User: The target is a HIT domain-containing protein from the Terrabacteria group, and the binder is a nanobody.

Target sequence: MDIFCKIINNEIPSYTIYEDEIVKVFLDVNPNHIGHTLIVPKKHYQDFFDIDEEALHHILKVAKEIAALLKERLNYDGISLCENNGLGQEVKHFHLHLIPKYNNEEKLSLEEVYNKLK

Starting nanobody: QVQLVESGGGLVQAGGSLRLSCAASGFTFDNLIFRWYRQAPGKEREWVAAILSNSTPAYYADSVKGRFTISRDNAKNTVYLQMNSLKPEDTAVYYCNVILYGPGLLLEDYWGQGTQVTVSA

Computed backbone of the complex, before any changes:
Amino acid sequence: MDIFCKIINNEIPSYTIYEDEIVKVFLDVNPNHIGHTLIVPKKHYQDFFDIDEEALHHILKVAKEIAALLKERLNYDGISLCENNGLGQEVKHFHLHLIPKYNNEEKLSLEEVYNKLK
Amino acid sequence: QVQLVESGGGLVQAGGSLRLSCAASGFTFDNLIFRWYRQAPGKEREWVAAILSNSTPAYYADSVKGRFTISRDNAKNTVYLQMNSLKPEDTAVYYCNVILYGPGLLLEDYWGQGTQVTVSA
């Protein structure tokens, strides 16, 4: 049972901003930029090559909605979507990163970012 | 130099209440996740409750939902577990746990020594 499984079952709480039957969406605790968000399927898929297309489609649909929320509440200047496989994947559980980018980034704590998004 | 000290355990009759405390020291208290676990004799340690901050929801195992409440007092560096409507099956050693979030996903677990709760019929 990996750390994302524990977050999904609430044994490890997270700054969760969205959840449904398929995914849990929460803030990265070591963000590259404010609002760095993870979209994680509740079913365990190891990586991009393991995940089925229906789950991937749902994740990308959610990603569009979350990116819109991040824009509305944090007013980013750009956003990157990435998913690491092999080298660079620290947790062997599929997760999509949404990484906002700013020309002039405010200094906000995770709690402050969460309060803007919830 | 991290220290977690549980207190408030004891013997109580079924239907009664106890409030457990966990005093935490040696942390900066940012990015701390507090959890309660319990271990009954001959059983594996099981998760009971968790809290990240006062602005996020608290979470509970199904077996204690509606009866137990976790809370934190940041001014006193203390986490509580209010246990109501206690049942003999709640008899266990209760452990306070803290997870430190660090760079990347470098999580460090810290455990208290535990406090005994005994619920008599």
């Amino acid at each position: 049972m990996d750390i994302f499984c524990k977050i999904i079952n609430n044994e490890i709480p997270s700054y969760t901003i969205y959840e449904d039957e398929i995914v849990k969406v929460f803030l990265d605790v070591n963000p590259n930029h404010i609002g760095h968000t993870l979209i994680v399927p509740k079913k365990h898929y190891q990586d991009f090559f393991d995940i089925d297309e229906e789950a991937l489609h749902h994740i990308l649909k959610v990603a569009k909605e979350i990116a819109a929320l991040l824009k509305e509440r944090l007013n980013y200047d750009g956003i990157s979507l990435c998913e690491n496989n092999g080298l660079g994947q620290e947790v062997k559980h599929f997760h999509l990163h949404l990484i906002p980018k700013y020309n002039n980034e405010e200094k906000l704590s995770l709690e402050e970012v969460y309060n803007k998004l919830k | 130099q991290v220290q977690l000290v549980e207190s408030g355990g004891g013997l109580v009759q079924a239907g009664g209440s106890l409030r457990l405390s966990c005093a935490a020291s040696g942390f900066t208290f940012d990015n701390l996740i507090f959890r309660w676990y319990r271990q009954a004799p001959g059983k594996e340690r099981e998760w009971v409750a968790a809290i990240l901050s006062n602005s996020t929801p608290a979470y509970y195992a199904d077996s204690v939902k509606g009866r137990f409440t976790i809370s934190r007092d940041n001014a006193k560096n203390t986490v509580y577990l209010q246990m109501n409507s206690l049942k003999p099956e709640d008899t266990a050693v209760y452990y306070c746990n803290v997870i430190l979030y660090g760079p990347g996903l470098l999580l460090e677990d810290y455990w208290g020594q535990g406090t005994q709760v005994t619920v008599s019929a």

How does this design sit on the target?

Advisor: The structures are computed rather than measured, so every binding effect here is a prediction. Numbering runs sequentially along each chain, with no antibody scheme.

The nanobody covers the target's N10–Y15 loop. Binder residues I33, A50, L52 and Y59 surround target P13, while W47 rests on N10 and E11, and R35 hydrogen-bonds to the E11 backbone. In CDR2, S53 and S55 hydrogen-bond to E111 on a target helix, and T56 meets Y15 and Y114. In CDR3, I99, Y101 and L107 touch target I12, V29 and I3, respectively. This design is the first incumbent, meaning the best so far.

User: Does Y59L/L105F make it a less effective binder?

Advisor: Yes, it is predicted to be less effective. In the incumbent, CDR2's Y59 lies against target N10 and P13, while CDR3's L105 only grazes E90 and V91. The mutant has no reliable pose. Losing the tyrosine's broad ring may matter, but the two mutations cannot be separated.

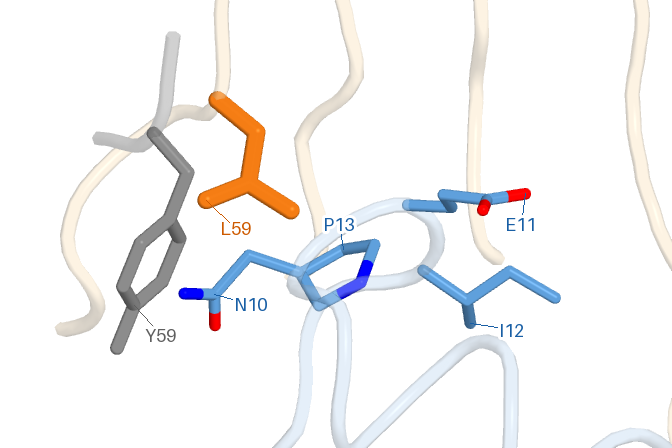
Y59L near target N10, E11 and P13, with the old side chain gray, the new one orange and target residues blue. Here and below, any dashes link polar atoms that lie close in one sampled model; some don't hold up in repeat predictions, and the text doesn't count them.

User: What is the net effect of R35Y/L52W/S55V/G102Q?

Advisor: A large predicted loss. The mutations alter R35's bond to the target E11 backbone, L52's fit against P13–Y15, S55's bond to E111 and a glycine near N30. No dependable pose emerges. Tryptophan may crowd the loop, though any of the four could be responsible.

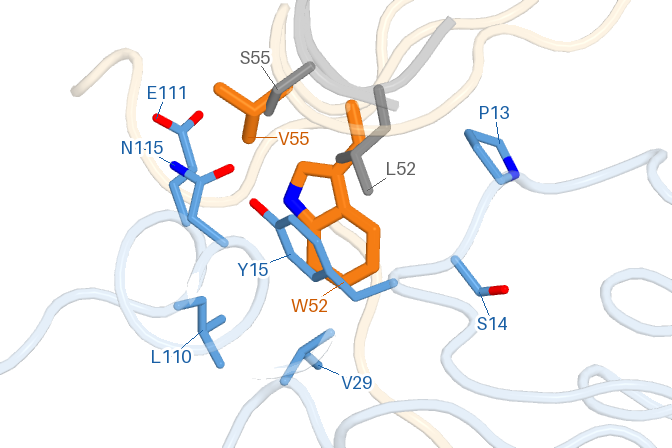
L52W and S55V beside target P13, S14, Y15 and E111.

User: After I33F/T56L/P57F, does the nanobody attach better?

Advisor: No, it is expected to attach far less well. Binder I33 sits on target P13, T56 contacts Y15 and Y114, and P57 brushes Y114. All three become bulkier, which might prevent close seating, but the mutant's placement is too uncertain to show that.

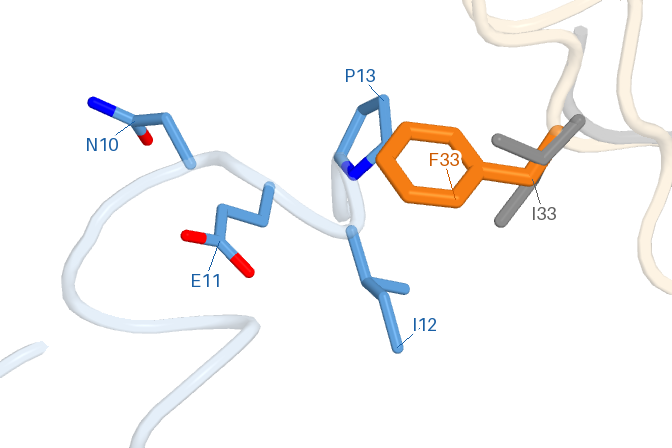
I33F superimposed on the earlier pose, near target N10 through P13.

User: Is P57Y alone stronger, weaker or unchanged?

Advisor: Much weaker, by prediction, and without a trustworthy pose. Since P57 hardly touches target Y114, lost contact explains little. Phenylalanine here also belongs to a much weaker mutant, suggesting that this part of CDR2 accommodates an aromatic ring poorly.

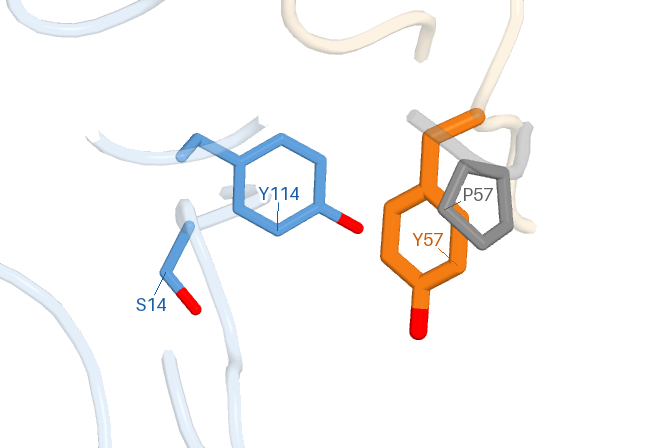
P57Y overlaid on the earlier pose, with target S14 and Y114.

User: Does S55I make the binder less effective?

Advisor: No, the prediction is more effective, and it becomes the incumbent. The CDR2 serine hydrogen-bonds to target E111 and, through backbone, to K118. Isoleucine instead packs against E111 and Y114. Covering the helix with a nonpolar side chain seems worth more than those bonds, for which water competes.

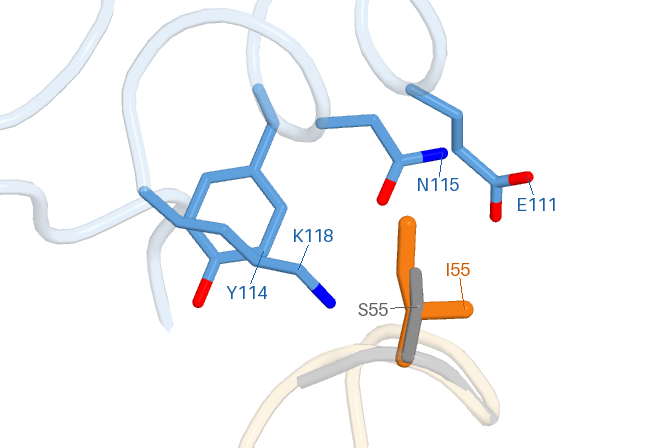
S55I beside target E111, Y114, N115 and K118.

User: With I55 in place, what is the net effect of S53H/Y59L/L107V?

Advisor: A large loss in modelled binding, with no credible pose. In the incumbent, S53 skims target Y15 and E111, Y59 covers N10 and P13, and L107 meets I3. Shrinking the last two could thin the packing. Y59L now appears in two weaker mutants, though never alone.

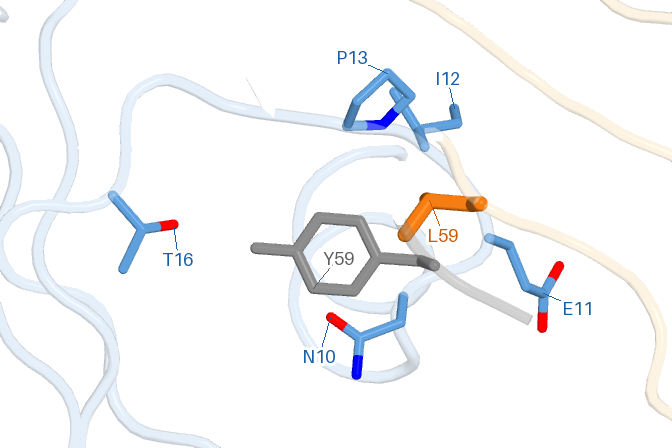
Y59L with target N10 through P13 and T16.

User: Does L52M improve attachment?

Advisor: No, predicted attachment is poorer. Methionine lies against the same target P13, S14 and Y15 as leucine, so the contacts do not explain the drop. Its more flexible chain may cost more to hold still in this setting.

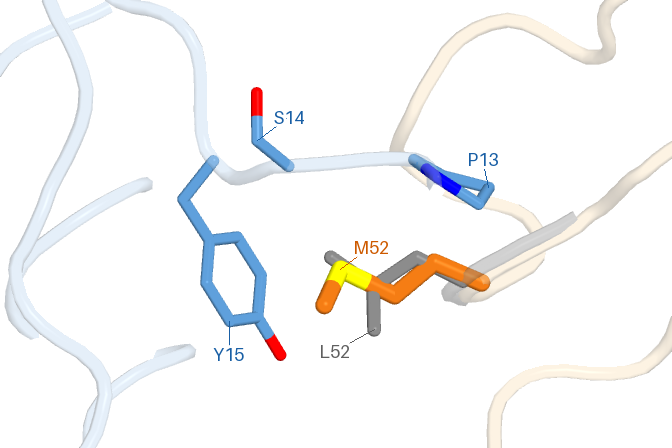
L52M against target P13, S14 and Y15.

User: Where does I51F/L52S/Y101V/P103N fall: stronger, weaker or unchanged?

Advisor: Far weaker in the prediction. Binder I51 and P103 only graze target P13 and N30, whereas L52 packs on P13–Y15 and Y101 on V29. Small, polar serine plausibly leaves the loop poorly covered, but with four mutations and no reliable pose, the cause stays open.

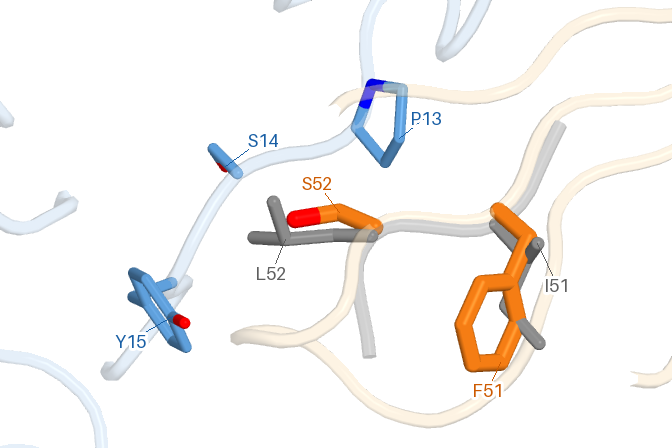
L52S and I51F superimposed on the earlier pose, by target P13, S14 and Y15.

User: Is the binder less effective with Y101I/L105W?

Advisor: No, it is computed to be more effective, and both mutations carry forward. In CDR3, I101 keeps the tyrosine's contact with target V29 and adds I3. L105 has no stable partner in the incumbent, but W105 nestles among target I3, F4, I7, F26, D28, V29, L38 and V91. A large indole suits this mostly hydrophobic pocket and probably drives the gain, although neither mutation is tested alone.

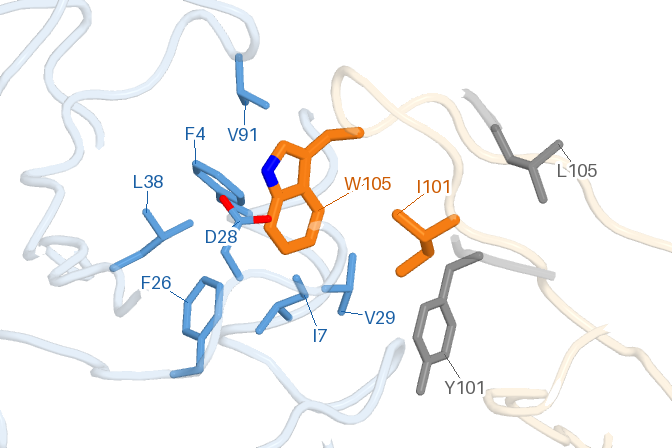
L105W and Y101I, with the old binder overlaid on the new pose, near target F4, I7, F26, V29 and L38.

User: What is the net effect of L52M/N54K/P57D/L107I on that incumbent?

Advisor: A predicted gain, so all four stay. D57 hydrogen-bonds to target Y114, which proline only brushes. K54 comes lightly against Y15 and E111, where asparagine has no steady contact. M52 and I107 keep their predecessors' partners.

Elsewhere, binder R35 gains a salt bridge to target E11, and framework Y37 hydrogen-bonds and packs there too. Meanwhile, I55 loses E111, and T56 loses Y15 and Y114. The new polar contacts may outweigh those losses. L52M, unfavorable alone earlier, could simply be a passenger.

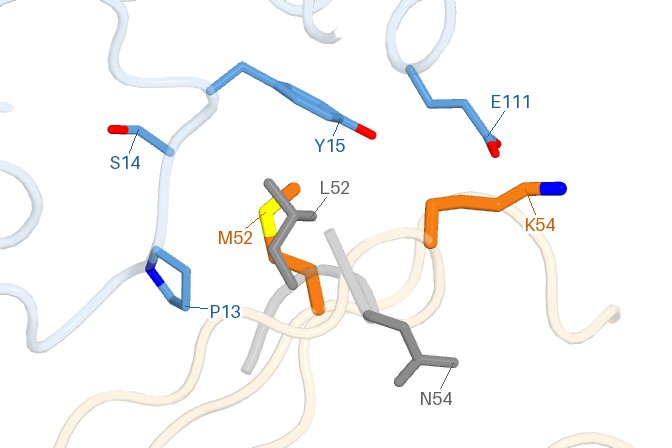
L52M and N54K near target P13, S14, Y15 and E111.

User: Does I33F/R35K/M52L/I101M attach better?

Advisor: No, far less well according to the prediction, and its pose is unresolved. The mutations disturb I33 on target P13, R35's salt bridge to E11, M52 on P13–Y15 and I101 on I3 and V29. Leucine at 52 is tolerated in earlier incumbents, while I33F recurs from another much weaker mutant, making it a suspect.

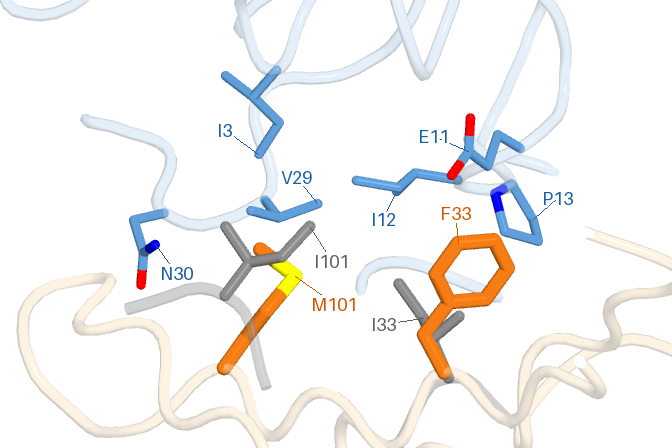
I101M and I33F overlaid on the earlier pose, with target I3, P13 and V29.

User: How would you classify I55G?

Advisor: As a weaker predicted binder. I55 now rests on target Y15 and Y114, whereas glycine makes no lasting contact. Binder Y37 also stops packing on E11. A side chain that reaches the tyrosines appears useful, and glycine may loosen CDR2 as well.

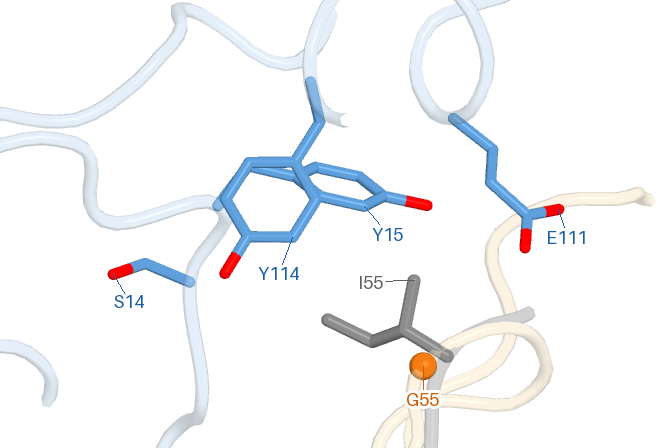
I55G near target S14, Y15, E111 and Y114.

User: Does N31R/F34Y/G102L reduce effectiveness?

Advisor: No, modelled binding improves, and this becomes the incumbent. In CDR1, N31 has no steady partner, but arginine hydrogen-bonds to target Y15, packs on L110 and forms a salt bridge with E111. Its length and positive charge suit that site, making it the likeliest contributor, though it is not isolated. Position 34 stays off the target, and L102 retains glycine's backbone bond to N30. Binder P103 gains packing on N30, while R35 loses its salt bridge to E11.

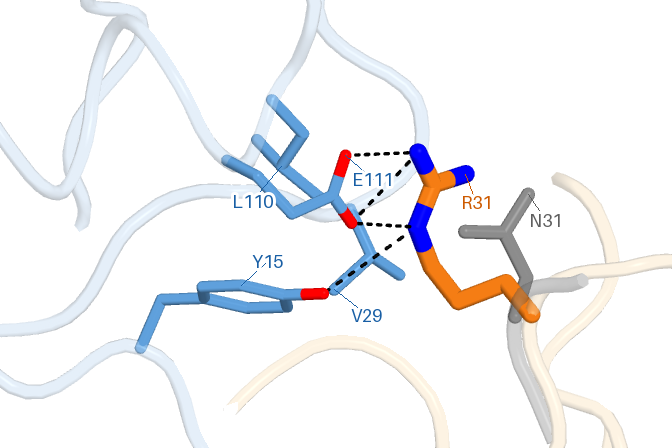
N31R with target Y15, V29, L110 and E111.

User: What net effect does I55E have?

Advisor: Essentially none is predicted, so I55 stays. Glutamate still lies against target Y15 and Y114, presumably using its carbon stem, but brings a like charge near E111. Binder D57 loses its bond to Y114, while W105 gains one to D28. These changes may roughly cancel.

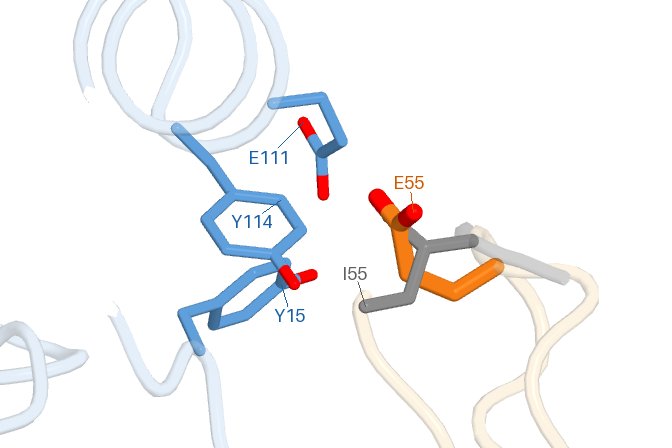
I55E beside target Y15, E111 and Y114.

User: Does the incumbent attach better with I55E/D57E/A58G/P103R?

Advisor: No, it is expected to attach less well. E55 now reaches target Y15 but not Y114, and E57 lacks aspartate's bond to Y114. Position 58 remains out of contact, and R103 packs on N30 as proline does. Since I55E alone is neutral, the added mutations likely tip the balance, perhaps by leaving Y114 uncovered.

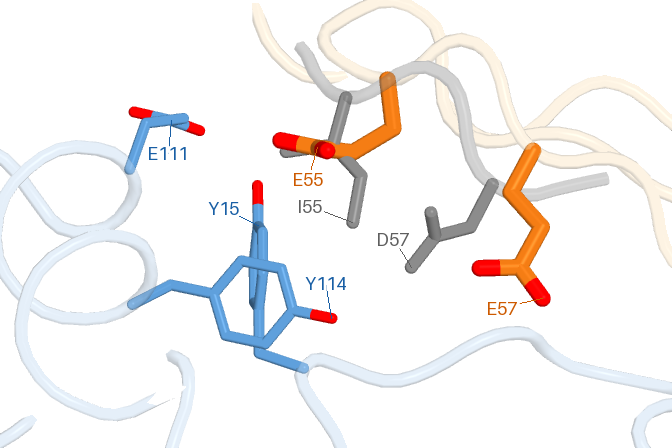
I55E and D57E near target Y15, E111 and Y114.

User: And is I99L stronger, weaker or unchanged?

Advisor: About unchanged in the prediction, so I99 is kept. Either isomer in CDR3 packs against target I12, suggesting some tolerance of shape. Binder R35 regains its salt bridge to E11 without an evident benefit.

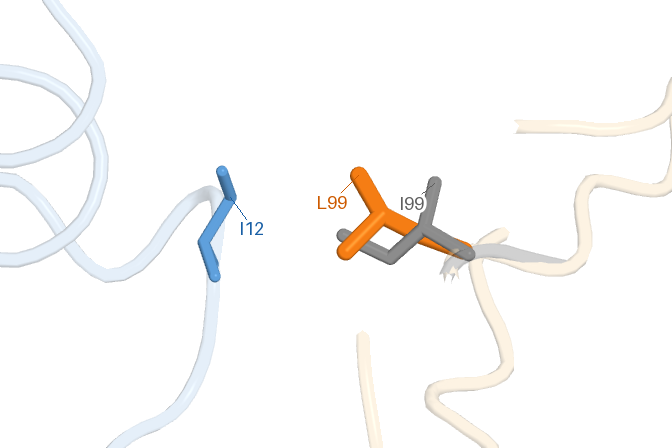
I99L against target I12.

User: Which design is best overall?

Advisor: The incumbent carrying N31R/F34Y/L52M/N54K/S55I/P57D/Y101I/G102L/L105W/L107I. Its predicted binding is far better than the starting design's, and its interface is modelled with confidence.

Final nanobody: QVQLVESGGGLVQAGGSLRLSCAASGFTFDRLIYRWYRQAPGKEREWVAAIMSKITDAYYADSVKGRFTISRDNAKNTVYLQMNSLKPEDTAVYYCNVILILPGWLIEDYWGQGTQVTVSA

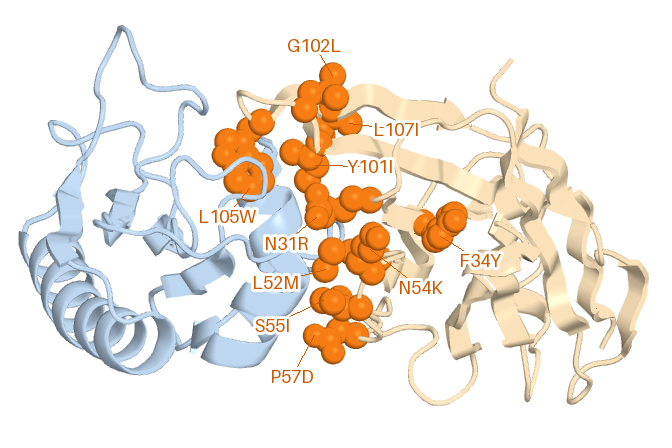
The final complex, with the target pale blue, the binder pale orange and side chains that differ from the start as orange spheres.

User: What does this target want from a binder?

Advisor: The predictions favor tryptophan at binder 105, filling the hydrophobic pocket around target F4, F26 and L38, with aliphatic residues at 99, 101 and 107 covering I12, V29 and I3. On the target's N10–Y15 loop, they favor keeping the packing from binder I33, W47, A50 and Y59, leucine or methionine at 52, and polar contacts from R35 and Y37 to E11.

Along the helix, they favor binder R31 and K54 near acidic target E111, a side chain at 55 large enough to cover Y15 and Y114, and aspartate at 57 to hydrogen-bond with Y114.

The clearest things to avoid are tyrosine at 57 and glycine at 55, each predicted to weaken binding on its own. Phenylalanine at 33 and leucine at 59 also look unfavorable, though that evidence, like the support for most retained mutations, comes only from combinations.